# Editing a minibinder against a lytic transglycosylase domain-containing protein

The target was a lytic transglycosylase domain-containing protein from a Gammaproteobacteria bacterium.

Target sequence: MIRFFPLVLIFFFSQSFAEVPAYYQQVSVRQQVPATILYAIALQESRPPNGLIEGIDKPWPWTLNCEGNGYFFASRQAAFNVASHFITSGESCDIGLMQISWFWHKHRFNSLNDAFDPVTNIRAGSDYLKELYEKSGSWEYAVGAYHSPSDPVKASSYREKVRTHFTRLMGVAF

Starting binder: MKPPFNPDDDDVSLMVAEEEEGGKKRIVVWLRLGDEYYKFEAEIPNSEKYFRIILELLKAKNSGELDEEKVEEIIEKVLSEP

A model of the two together, with the target as the first chain:
């Protein structure tokens, strides 16, 4: 009986954490931000919509949103070239896995190319989320404000979308 | 197939993707026109063609000329050029 009890416990917990990719786990450990929340935000922000990229059902690092149009690239270089063109032209762009606004958050990066680096991008989003958490003591507040810090209706709508991803990953509402 | 757009997106908006499989590249374009949604797919030779299609689509959107026929015209035009 003891042999089966420890195995079952380890197996269940391991499978839950195994769904969250290592990049998010690494940032989570270093910055003390819940990895499942980071990944749920990334799913909301940069997972290609169903049918847009066949076979991709995860956050995509070569993702750009400029002025309400979404762009997905096969490579970092292609994404950087387009982002550089649009930003130089004065457009507002959100960058990478966590859809970091270049206009508001460029100070978190050494360069635009650096903002596409998967770990660097997740870290920037985690830092911002942690700052929002520290203002309120609430991860629910922080998630909503991550998208819309000054519009409670948009913040609530976004929070519900992220909660859907989180619940699917863990089977637990946050 | 579920449209990839949010209700809060502009009435005219784009979602564009570059796919690569086995050394071949494809472009996928989703276009929203109010409550209507269109999907286009084509093989492309490289990421430069992808970039040029994006620029032409955005130009057509900004001039108010973007519709289903214009997307097809842009893709065909860019792919026919060297």

All structures and effects on binding described here came from computation, not from experiment.

## 1. L55→F

The binder edit L55→F, in the first helix, was predicted to weaken binding greatly. Leucine had rested against target H85, whereas the phenylalanine design could not be placed reliably on the target. The larger ring may have been hard to accommodate among these neighbours. The starting binder remained the current lead.

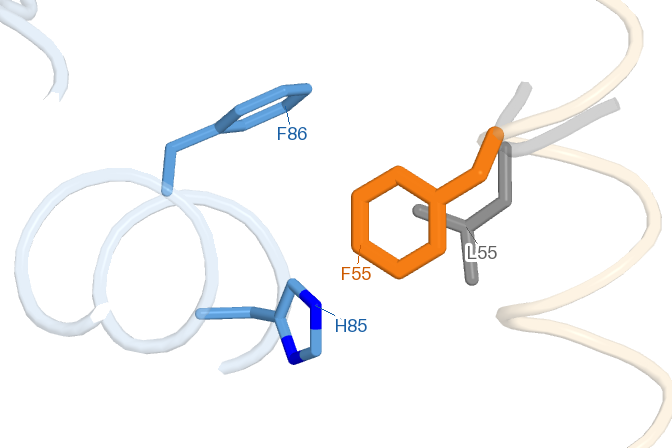
Binder edit L55→F, with the old side chain in gray, the new one in orange and target H85 and F86 in blue. These views use one predicted model apiece and draw its polar contacts as dashes; only those that persist from model to model count as bonds in the text.

## 2. L14→I

With L14→I in the binder's first strand, the design scored far below the current lead. Both residues touched target N69 and made a backbone-to-backbone hydrogen bond with target G70, but isoleucine lost the bond from its backbone to N69. Its branch lies closer to the main chain and may have disturbed the local fit.

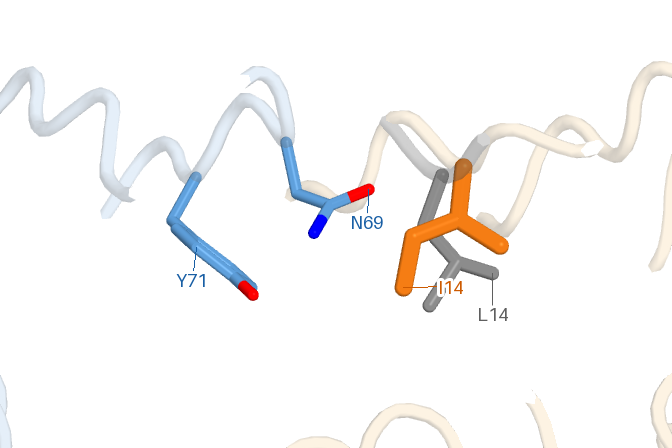
Binder edit L14→I beside target N69 and Y71.

## 3. A17→I

Further along that strand, A17→I was predicted to be harmless but brought no gain, and it was not kept. Isoleucine met the same hydrophobic target residues as alanine: L52, I53 and F72. Binder M15 gained contact with F72, while binder E19 lost its hydrogen bond to the backbone of target E54, so the changes may have cancelled out.

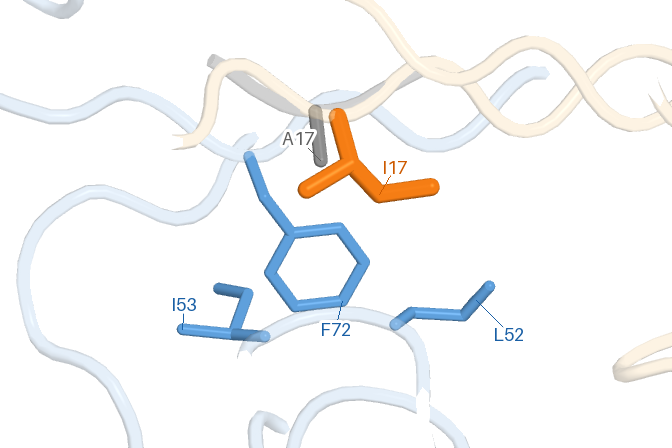
Binder edit A17→I with target L52, I53 and F72.

## 4. W30→Q

W30→Q, in the binder's second strand, was expected to hurt binding badly. Tryptophan had only grazed target G51 and L52, and glutamine still grazed L52, yet the binder sat differently on the target. Such light contact hardly explained the loss. The large ring may instead have supported the binder's own shape.

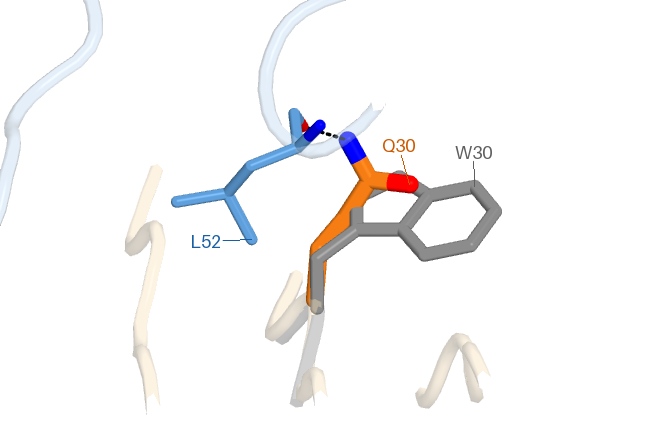
Binder edit W30→Q near target L52, with the old binder overlaid on the new pose.

## 5. F51→L

The design carrying F51→L in the first helix scored far below the current lead. Phenylalanine had lain against target V82 and H85, while leucine only brushed V82. Leucine preserved the hydrophobic character but apparently lacked the reach or shape to engage this target helix.

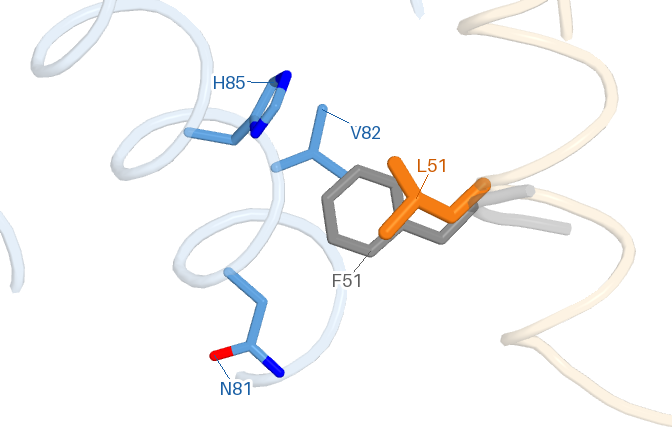
Binder edit F51→L with target N81, V82 and H85.

## 6. K61→R

Later in the binder's first helix, K61→R was predicted to weaken binding. Arginine retained lysine's hydrogen bond to target N69, pressed against that residue and added a bond to the backbone of target E67. These contacts did not explain the decline, a reminder that a busier interface need not score higher.

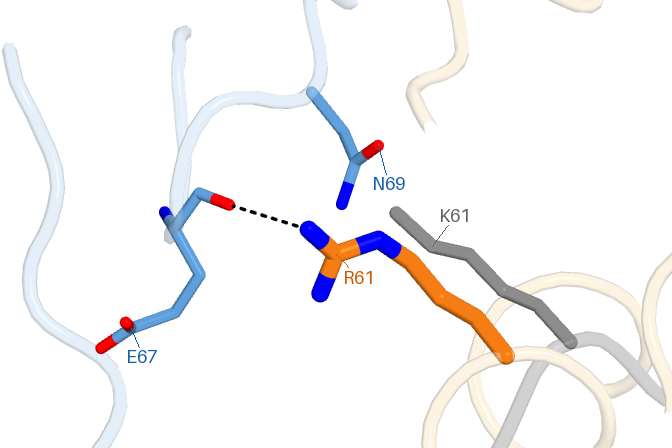
Binder edit K61→R near target E67 and N69.

## 7. E19→D

E19→D, in the first strand, left predicted binding about the same and was not carried forward. Like glutamate, aspartate touched target I53 and hydrogen-bonded to the backbone of target E54. Either length of acidic side chain seemed adequate beside this loop.

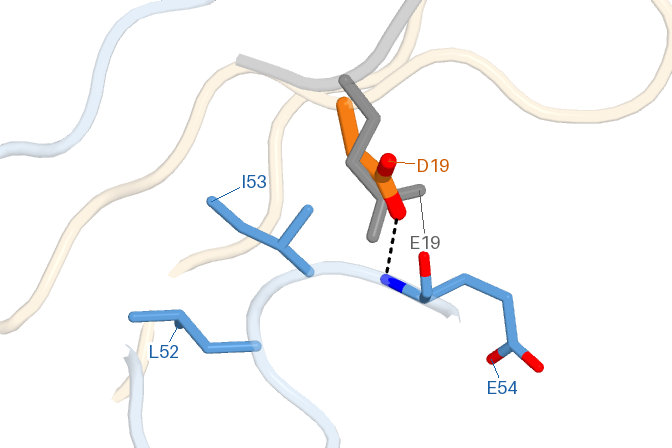
Binder edit E19→D alongside target L52, I53 and E54.

## 8. A17→T

A17→T, also in the first strand, was predicted to be very harmful. Alanine had nestled against target L52, I53 and F72, but threonine gave no dependable model of the complex. Because the larger, similarly branched isoleucine had been tolerated, size was an unlikely cause. A polar hydroxyl facing a hydrophobic patch was more plausible.

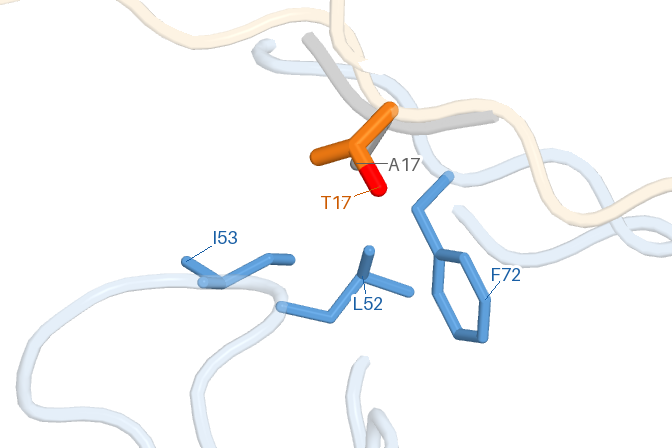
Binder edit A17→T with target L52, I53 and F72.

## 9. F51→E

In the first helix, F51→E was predicted to strengthen binding, and this design became the current lead. Phenylalanine had contacted target V82 and H85. Glutamate lay against target A78, N81 and V82 and hydrogen-bonded to N81. Elsewhere, binder L58 gained contact with target E91 and binder N62 hydrogen-bonded to it, while binder V28 lost contact with target L52.

Leucine at position 51 had given up contacts without replacing them. Glutamate probably did better because its carbon stem could still pack while its tip found a polar partner.

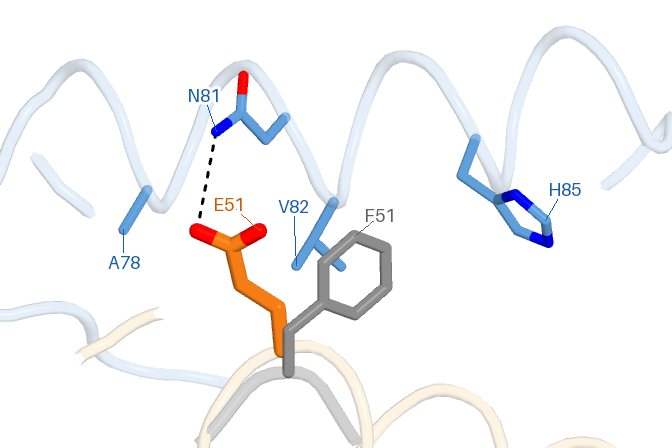
Binder edit F51→E with target A78, N81, V82 and H85.

## 10. W30→F

Adding W30→F in the second strand gave a design that scored below the current lead. Tryptophan had merely skimmed target L52, whereas phenylalanine settled against G51 and L52. Binder V28 and K39 also gained contacts with that loop, but binder L58 and N62 lost theirs with target E91. A closer fit in one region may have cost more in another.

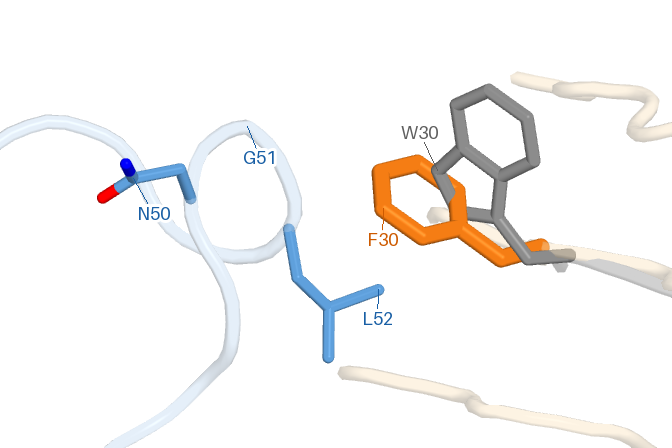
Binder edit W30→F beside target N50, G51 and L52.

## 11. E18→D

The first-strand edit E18→D was expected neither to help nor to hurt, and it was set aside. Aspartate preserved the backbone pairing with target F72, along with the contact and hydrogen bond to target A74, and added contact with target F73. The position's role probably rested partly on its main chain, which the edit left intact.

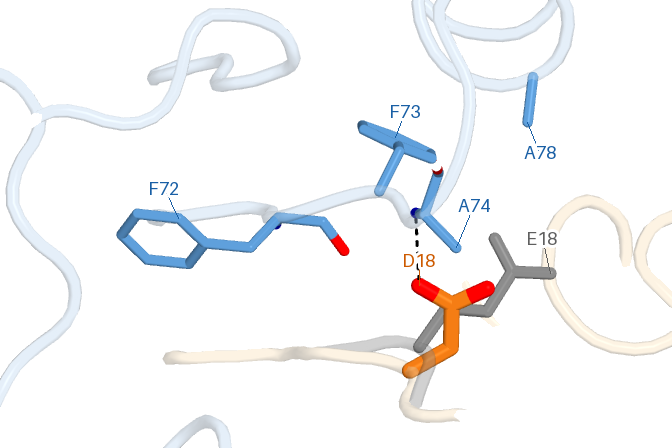
Binder edit E18→D with target F72, F73, A74 and A78.

## 12. L55→F

L55→F, now made in a helix carrying E51, scored about level with the current lead and was not kept. Leucine had contacted target H85 and F86, and phenylalanine touched both plus V82. The same edit had been predicted to be very harmful alongside binder F51. Positions 51 and 55 lie about one helical turn apart, so two rings there may have crowded each other.

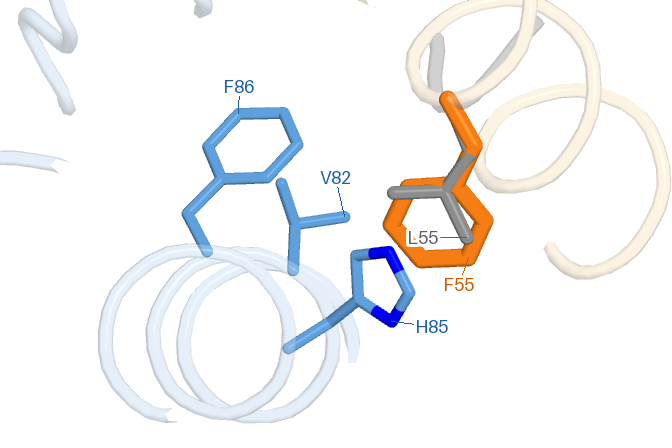
Binder edit L55→F with target V82, H85 and F86.

## 13. L55→N

At the same helix position, L55→N was predicted to weaken binding sharply. Leucine's packing against target H85 and F86 dwindled to a faint touch. Binder M15 also lost contact with target G70, although binder W30 gained contacts with target P49, G51 and L52. A small polar amide was probably a poor cover for the two target rings.

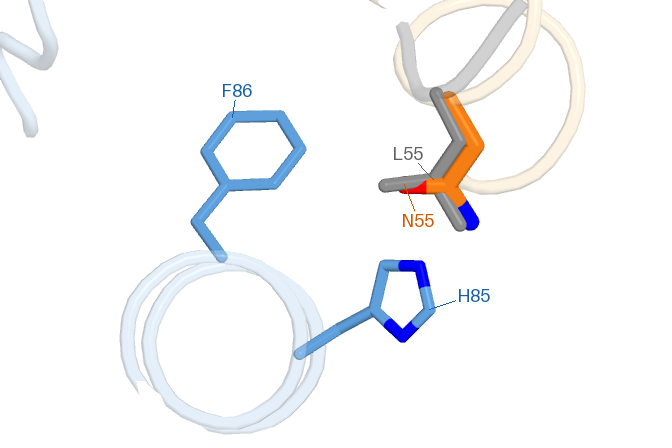
Binder edit L55→N next to target H85 and F86.

## 14. I54→M

The neighbouring helix edit I54→M was expected to hurt binding severely. Isoleucine had fitted against an aromatic cluster of target Y71, F73 and F86. With methionine, the binder's placement was too uncertain to interpret. Both residues are hydrophobic, which suggested that isoleucine's compact, branched shape mattered.

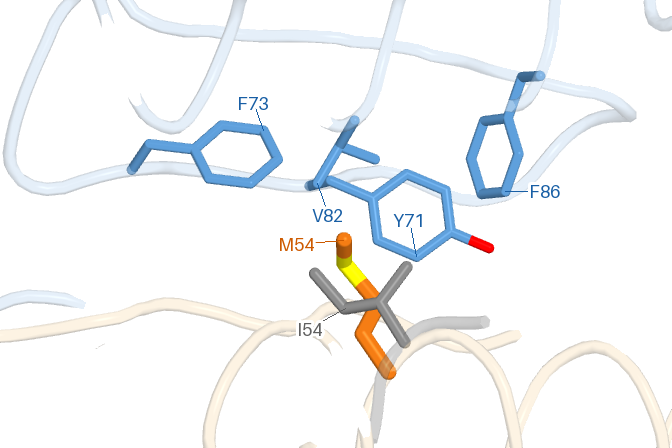
Binder edit I54→M with target Y71, F73, V82 and F86.

## 15. L58→R

With L58→R in the first helix, the design scored above the current lead and replaced it. Leucine had touched target F86 and E91. Arginine kept the F86 contact, lay along target N69 and Y71, hydrogen-bonded to Y71 and the backbone of target C66, and formed a salt bridge with E91. Binder N62 lost its bond to E91, while binder V28 regained contact with target L52.

Arginine seemed to suit this mixed surface, offering a long stem to the aromatic rings and a positive, hydrogen-bonding tip to the polar groups.

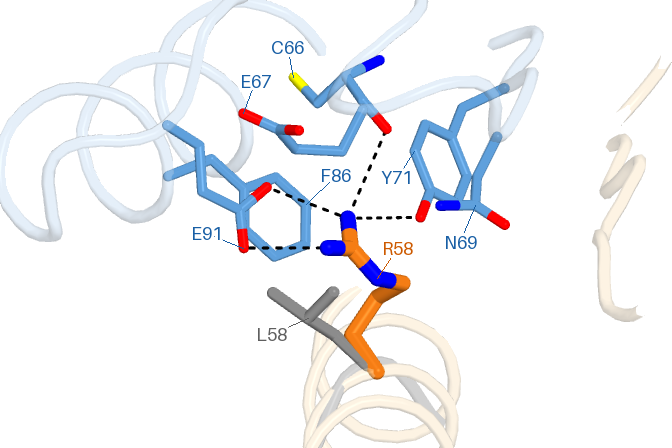
Binder edit L58→R among target C66, E67, N69, Y71, F86 and E91.

## What this target wants from a binder

The best design carried F51→E and L58→R and scored far above the starting binder, with a confidently predicted interface.

Final binder: MKPPFNPDDDDVSLMVAEEEEGGKKRIVVWLRLGDEYYKFEAEIPNSEKYERIILELRKAKNSGELDEEKVEEIIEKVLSEP

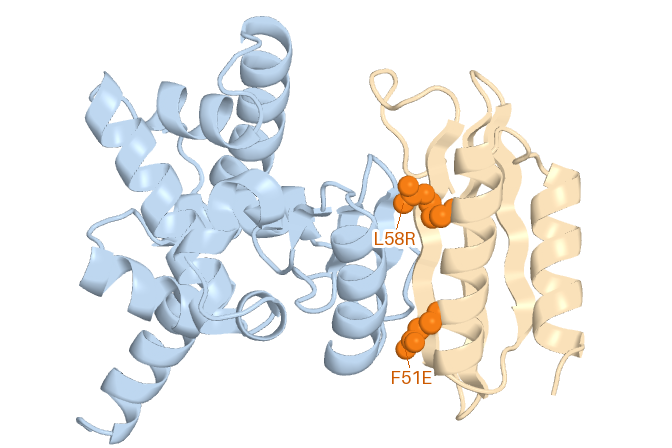
The final complex, with the target in pale blue, the binder in pale orange and the changed side chains E51 and R58 as orange spheres.

The predictions favored a binder that paired one strand with the target's strand and laid a helix beside it. Binder L14, V16 and E18 supplied the backbone hydrogen bonds to target G70 and F72. Leucine was preferred to isoleucine at 14, and position 17 suited a nonpolar side chain facing target L52 and I53. Positions 18 and 19 accepted either acidic residue.

On the binder's helix, the predictions favored glutamate at 51 against target A78, N81 and V82, isoleucine at 54 in the aromatic cluster, and a hydrophobic residue at 55 over target H85 and F86. They also favored arginine at 58, reaching target E91, and lysine over arginine at 61, beside target N69.

The choices to avoid, by these predictions, were polar residues on hydrophobic patches (binder T17 or N55), leucine at 51, methionine at 54, and phenylalanine at both 51 and 55. Binder W30 was best left in place, since both replacements scored lower even though it made little contact with the target.